Engineer: The target is a type II bacterial toxin-antitoxin system ParE-like toxin domain-containing protein from unclassified Bacillota.

Target sequence: MYEVIVPHSVKRDLKKLDRAVAREIVQRLGELAYNPTLGTPLSGNLSHLNKLEVRYRTIEYRIVYKIVRERIEIHVIHIGTRENFYSELRRRL

Starting nanobody, numbered sequentially along the chain: QLQLVESGGGLVQAGGSMRLSCAASRNTSMMEVGWHRQAPGKQRELVAKIDLILTDYADSVKGRFTISRDNTKNTVYLQMNSLKVEDTAVYYCAAKYIGSSSPYWGQGTQVTVSS

Folding the sequences together gives this model.
Amino acid sequence: MYEVIVPHSVKRDLKKLDRAVAREIVQRLGELAYNPTLGTPLSGNLSHLNKLEVRYRTIEYRIVYKIVRERIEIHVIHIGTRENFYSELRRRL
Amino acid sequence: QLQLVESGGGLVQAGGSMRLSCAASRNTSMMEVGWHRQAPGKQRELVAKIDLILTDYADSVKGRFTISRDNTKNTVYLQMNSLKVEDTAVYYCAAKYIGSSSPYWGQGTQVTVSS
């Protein structure tokens, strides 16, 4: 089982969300701890990162994370919506 | 193996305040951490829990108790204000991974509220 690392910047991402959405995303992070491959790699030069898509009502949210296999850790990088995804992600990298 | 150690319990006058601490042997930031209590002759009940940034409280303690987390110390706190005699119980810290049915438990700390 992997330890999921959530930095302060990602906690701020969660605080911006409605409580119901944030709760759903936290549940999905727990599932990643047991199965890091639930998401899919990003494309191109970001293929070392993974995304897990979480749909709530009509909105699709994305969890971006990195698997650090040697430490048995998952590092959460960003949580946001499908819109403006790459611009928001670039600010976090 | 996760170890949880409660501290901060004791005797307090009704209307008073007390802060409990739950020190964890490792990072619990992705675990649900909660405080439970068991009064004599009663079943253990959830008092408060924190799951990342999401907090939930039993109705009997809303507005009086606050759960918080200090990840730099691997410690979860329960600030108890406006204490009542009916808050008298052994308070236990529990932590579990999301989706798990098997929490880790601390040994408990006695809180006694006198009138």
């Amino acid at each position: 089982m992997y330890e999921v690392i959530v930095p302060h910047s990602v906690k701020r991402d969660l605080k911006k969300l409605d409580r119901a959405v944030a709760r759903e995303i936290v549940q999905r992070l727990g599932e990643l701890a047991y199965n890091p491959t639930l998401g899919t790699p990003l494309s191109g030069n970001l293929s070392h990162l993974n995304k897990l898509e979480v749909r709530y009502r009509t909105i699709e949210y994305r969890i971006v994370y990195k698997i650090v296999r040697e430490r048995i850790e998952i590092h959460v990088i960003h949580i946001g919506t499908r819109e403006n995804f790459y611009s928001e992600l670039r600010r976090r990298l | 193996q996760l170890q949880l150690v409660e501290s901060g319990g004791g005797l307090v006058q009704a209307g008073g305040s007390m802060r409990l601490s739950c020190a964890a042997s490792r990072n619990t930031s992705m675990m649900e951490v909660g405080w439970h209590r068991q009064a004599p002759g009663k079943q253990r009940e959830l008092v408060a829990k924190i799951d990342l940034i999401l907090t939930d409280y039993a109705d009997s303690v809303k507005g009086r108790f606050t759960i918080s987390r200090d990840n730099t110390k691997n410690t979860v706190y329960l600030q108890m204000n406006s204490l009542k005699v009916e808050d008298t119980a052994v308070y236990y810290c529990a932590a579990k991974y999301i989706g798990s049915s098997s929490p880790y438990w601390g040994q408990g700390t006695q809180v006694t509220v006198s009138s």

Analyst: Every structure and binding outcome here comes from prediction, not measurement.

Engineer: What happens when the binder has M to L at position 30 and D to Y at position 51?

Analyst: That variant is a poorer predicted binder than the start, which stays the incumbent. Binder M30, in CDR1, rests against target V4, V6 and L29, while D51, in CDR2, only grazes target V26. The variant cannot be placed reliably on the target, so its contacts are unknown, and neither change can be blamed alone.

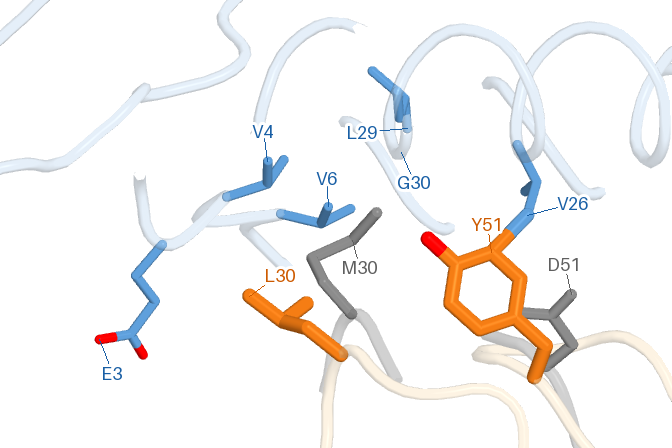
M to L at position 30 and D to Y at position 51 near target V4, V6, V26 and L29, with old side chains gray, new ones orange and target residues blue. In every panel, a dashed line is a polar contact in that particular model; the text follows the consensus of the predictions, so the two can differ.

Engineer: What about D to Q at position 56, in CDR2?

Analyst: It is predicted to weaken binding. Binder D56 forms salt bridges with target R19 and R23, and with glutamine there is no dependable pose. Glutamine can hydrogen bond but is neutral, so the likely cost is the negative charge facing those arginines.

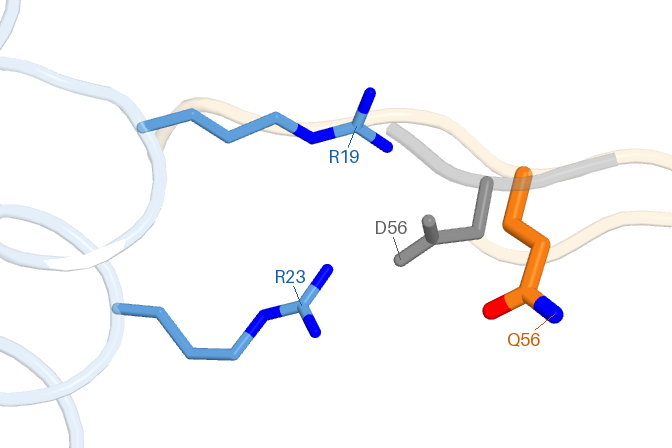
D to Q at position 56, beside target R19 and R23.

Engineer: And I to L at position 53 with T to I at position 55?

Analyst: Together these CDR2 changes are predicted to be damaging. Binder I53 lies against K11, L14 and K15 on a target helix, and binder T55 has a backbone hydrogen bond with target R19. The new arrangement is uncertain. Leucine branches differently from isoleucine and may fit less well, but the change at 55 could also matter.

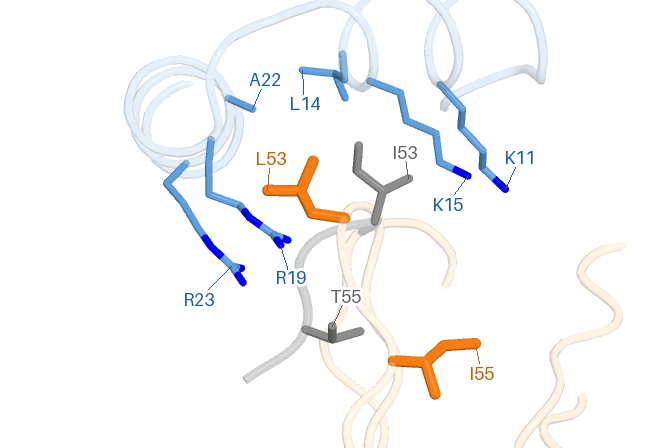
I to L at position 53 and T to I at position 55, with target K11, L14, K15 and R19.

Engineer: How does L to M at position 54 fare with S to E at position 100?

Analyst: The pair is predicted to be tolerated, with about the same binding, so the incumbent stays. Binder L54 contacts target A22 and R23, whereas M54 lies against R19. In CDR3, S100 brushes target Y34, and E100 finds no lasting partner. Binder I53 trades target K11 and K15 for A22 and V26, and binder T55 loses its backbone hydrogen bond. CDR2 seems able to resettle around another nonpolar residue at 54.

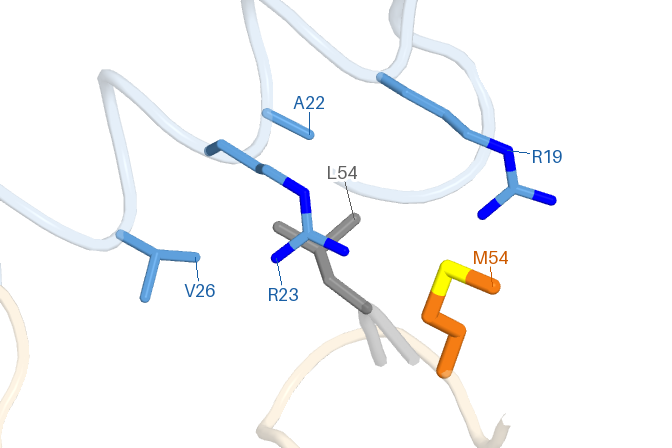
L to M at position 54, among target R19, A22, R23 and V26.

Engineer: What comes of S to V at position 29 with D to S at position 56?

Analyst: The result is a poorer predicted binder. Binder S29, in CDR1, hardly reaches target V4, while D56 pairs with target R19 and R23. Neither replacement can be located with confidence. Losing the charge is a plausible cause, as with glutamine, though the valine may contribute.

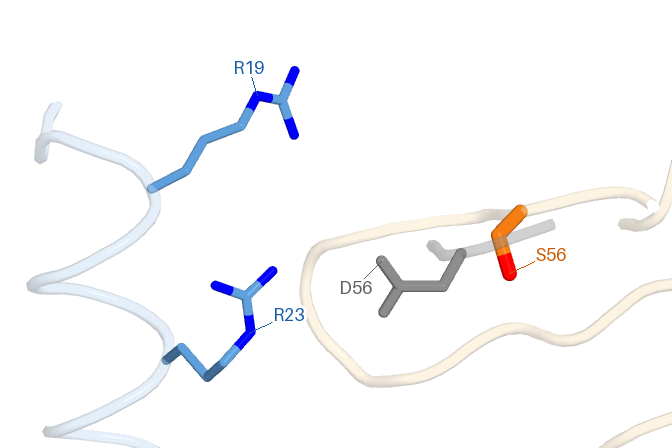
D to S at position 56, facing target R19 and R23.

Engineer: What does I to M at position 53 do?

Analyst: This change is predicted to weaken binding. The isoleucine sits against target K11, L14 and K15, while the methionine variant has no trustworthy placement. A longer, more flexible side chain may be hard to accommodate against this helix.

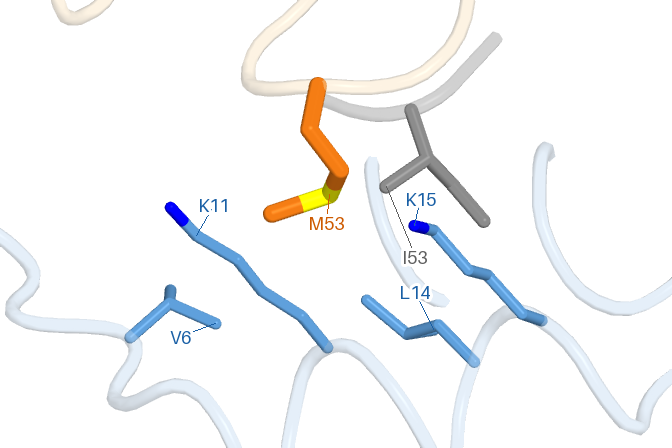
I to M at position 53, near target V6, K11, L14 and K15.

Engineer: And D to N at position 56?

Analyst: It is predicted to be damaging. Asparagine has nearly the shape of aspartate but cannot form its salt bridges with target R19 and R23, and no clear pose emerges. Such a close substitution points to charge as the useful property here.

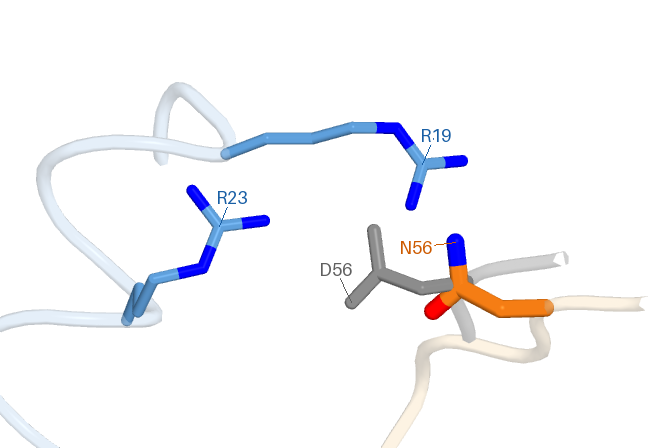
D to N at position 56, alongside target R19 and R23.

Engineer: Suppose I to L at position 53 comes with Y to W at position 97.

Analyst: That gives a poorer predicted binder. In the incumbent, I53 meets target K11, L14 and K15, and Y97, in CDR3, meets target M1 and Y34. The variant's contacts are unresolved. Both variants with leucine at 53 fall behind, which casts suspicion on it, but each carries another change.

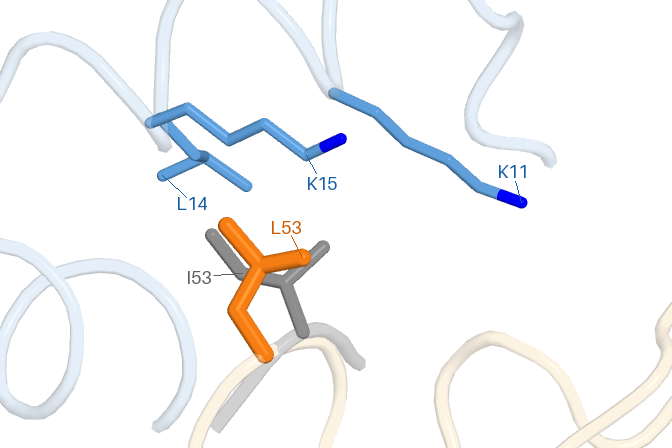
I to L at position 53, against target K11, L14 and K15.

Engineer: What about I to V at position 53?

Analyst: This is predicted to strengthen binding, and the variant becomes the incumbent. Binder V53 keeps the contacts with target K11, L14 and K15, and neighbouring binder L54 now also reaches target R19. Valine is one carbon smaller than isoleucine, so a shorter side chain may let CDR2 settle more comfortably.

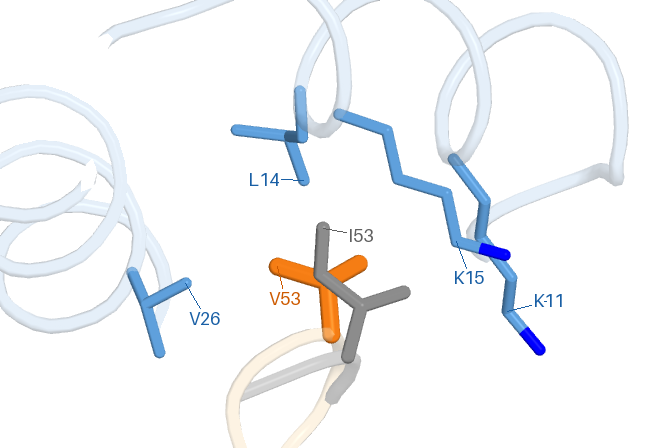
I to V at position 53, with target K11, L14, K15 and V26.

Engineer: With binder V53 carried forward, what follows from L to Q at position 54 and G to S at position 99?

Analyst: The variant is a much poorer predicted binder. Binder L54 lies across target R19, A22 and R23, while G99, in CDR3, just skims target Q27. No reliable pose remains. Glutamine puts a polar amide where leucine offers hydrocarbon, and serine could restrict the loop, but this pair cannot separate those effects.

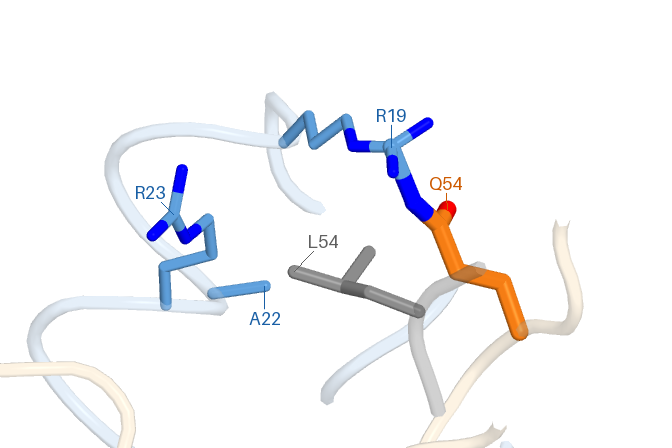
L to Q at position 54, near target R19, A22 and R23.

Engineer: How about N to E at position 27 with G to A at position 99?

Analyst: These changes are predicted to weaken binding greatly. In the incumbent, N27 of CDR1 has no stable target contact and G99 scarcely meets target Q27, and the variant's placement is uncertain. The contacts do not explain so large a loss. Glycine may permit a backbone shape that CDR3 needs, but neither variant at 99 isolates it.

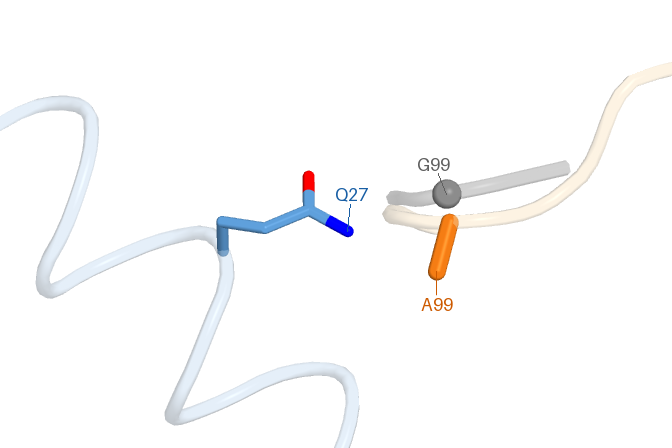
G to A at position 99, beside target Q27.

Engineer: And L to Q at position 54 by itself?

Analyst: Alone, it is predicted to be severely damaging. Leucine's packing against target R19, A22 and R23 gives way to an unresolved pose, so a large loss needs no change at 99. Since methionine is tolerated in an earlier pair, this patch probably favors a nonpolar partner for the alanine and the arginines' hydrocarbon stems.

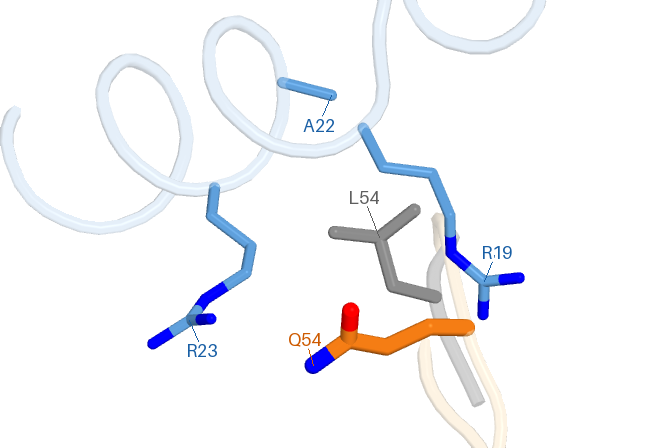
L to Q at position 54, with target R19, A22 and R23.

Engineer: What happens with M to N at position 30 and Y to K at position 97?

Analyst: This is a far better predicted binder, and it becomes the incumbent. Binder M30 contacts target V4 and L29, whereas N30 rests on target I5 and hydrogen bonds to the backbone of V6. Binder Y97 leans on target M1, while K97 only brushes E3.

The whole pose shifts. Binder S29 gains a backbone hydrogen bond with target K11, binder I98 moves from target V26 and Q27 onto V4 and L29, and binder L54 leaves target R19. Plausibly, asparagine supplies a polar anchor while I98 takes over the nonpolar patch that methionine vacates. The credit belongs to the pair, since neither change appears alone.

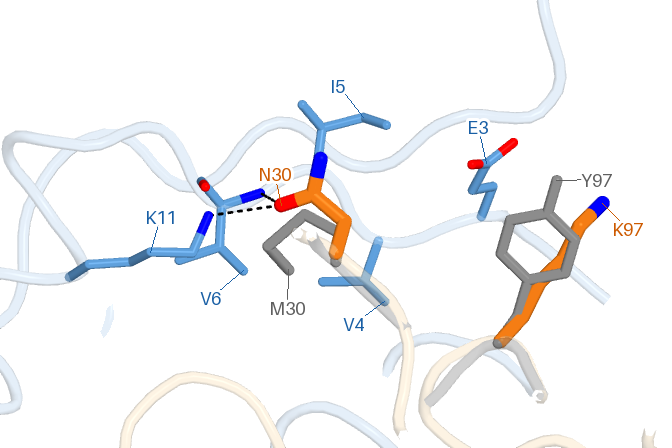
M to N at position 30 and Y to K at position 97, with the old binder laid onto the new pose near target E3, V4, I5, V6 and K11.

Engineer: Building on binder N30, V53 and K97, what about L to W at position 52 with D to N at position 56?

Analyst: The combination is predicted to weaken binding. Binder L52, in CDR2, sits among target V6, L14 and V26. W52 spreads over target V4, V6, K11, V26 and L29 but misses L14, and N56 merely rests against target R23, without the salt bridges.

Binder D51 gains contact with target V26, but binder S29 loses its hydrogen bond, V53 loses target L14, and I98 loses target V4. The missing charge could account for the outcome, and the large ring may also displace its neighbours.

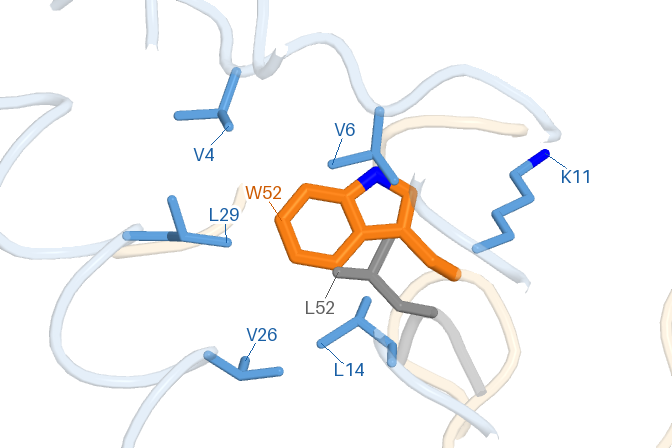
L to W at position 52, among target V4, V6, K11, L14, V26 and L29.

Engineer: What of L to Y at position 52 with I to L at position 98?

Analyst: That variant is a poorer predicted binder. Binder Y52 keeps target V6 and V26, swaps L14 for K11, and hydrogen bonds to the backbone of V4. Binder L98 keeps target L29 but exchanges V4 for V26 and G30. Again binder D51 gains target V26, while binder S29 loses its hydrogen bond and V53 loses target L14. The repeated pattern suggests that an aromatic ring at 52 disturbs the surrounding fit, though it is never the sole change.

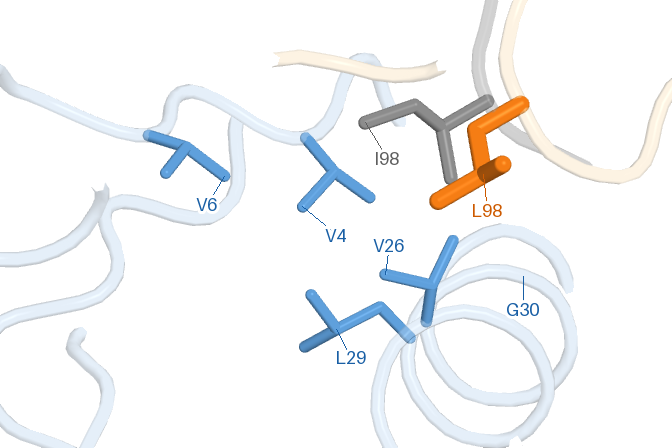
I to L at position 98, near target V4, V6, V26, L29 and G30.

Engineer: And V to D at position 53?

Analyst: It is predicted to be tolerated, leaving binding about level, so the incumbent keeps valine. Of target K11, L14 and K15, binder D53 retains only K11. Binder L52 picks up target K11 and binder K97 picks up target M1, while binder R69 comes near the like charge of target K11. Aspartate is short, and its charge near the lysines may offset the lost packing.

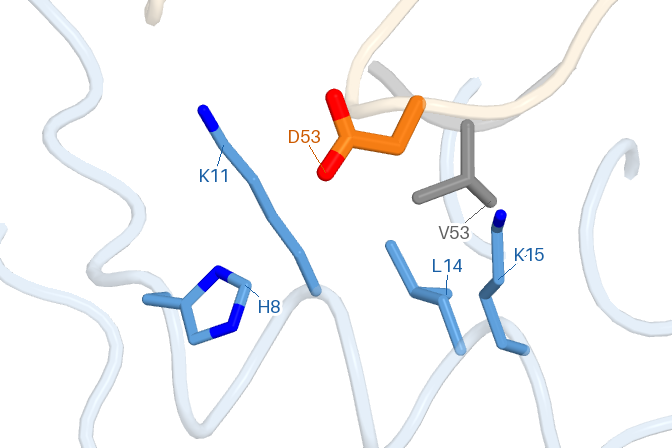
V to D at position 53, with target H8, K11, L14 and K15.

Engineer: How does L to Q at position 52 fare with I to L at position 98?

Analyst: These changes are predicted to be highly damaging. Binder Q52 touches target V6 and K11, giving up leucine's contacts with L14 and V26. Binder L98 keeps target V4 and L29 and adds V26 and G30. A polar amide in the nonpolar site around 52 is the likelier cause, although the change at 98 cannot be cleared.

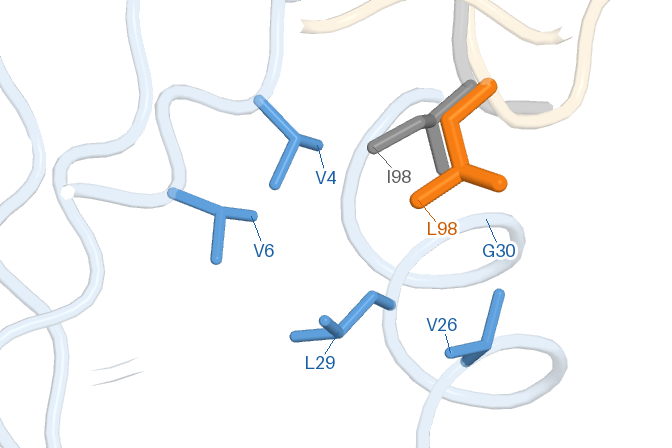
I to L at position 98, beside target V4, V6, V26, L29 and G30.

Engineer: Which design is best overall?

Analyst: The incumbent with M to N at position 30, I to V at position 53 and Y to K at position 97. It is a far better predicted binder than the start, and its interface is confidently modelled.

Its sequence: QLQLVESGGGLVQAGGSMRLSCAASRNTSNMEVGWHRQAPGKQRELVAKIDLVLTDYADSVKGRFTISRDNTKNTVYLQMNSLKVEDTAVYYCAAKKIGSSSPYWGQGTQVTVSS

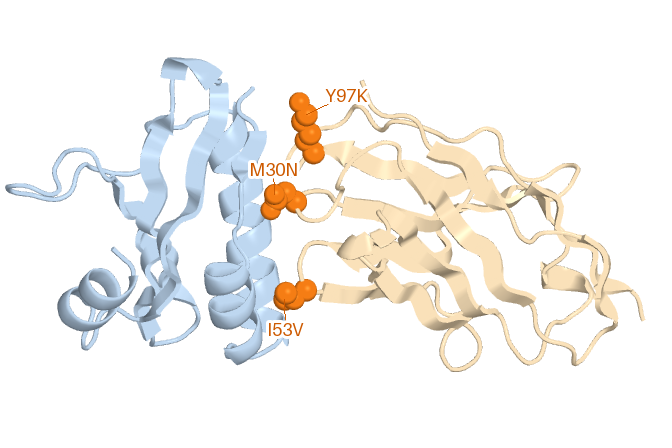
The whole final complex, with the target pale blue, the binder pale orange and side chains that differ from the start as orange spheres.

Engineer: What does this target want from a binder?

Analyst: The predictions favor a CDR2 that combines compact packing with a well-placed negative charge. Binder D56 pairs with target R19 and R23, beside the backbone hydrogen bond from binder T55. Medium-sized nonpolar side chains suit position 52, against target V6, L14 and V26, and position 54, against target A22 and R23. Position 53 favors a short side chain near target K11, L14 and K15, with valine and aspartate about equal.

In CDR1, the favored pose has N30 hydrogen bonding to the target backbone at V6, and binder S29 making a backbone hydrogen bond with target K11. Binder N30 is supported only in company with K97. In CDR3, I98 covers target V4 and L29, G99 makes a backbone hydrogen bond with target Y34, and S100 rests on target M1.

The predictions argue against neutralizing binder position 56, or placing glutamine at 54 or methionine at 53. On the less certain evidence of paired changes, they also discourage aromatic rings or glutamine at 52, leucine at 53 or 98, and replacing the glycine at 99.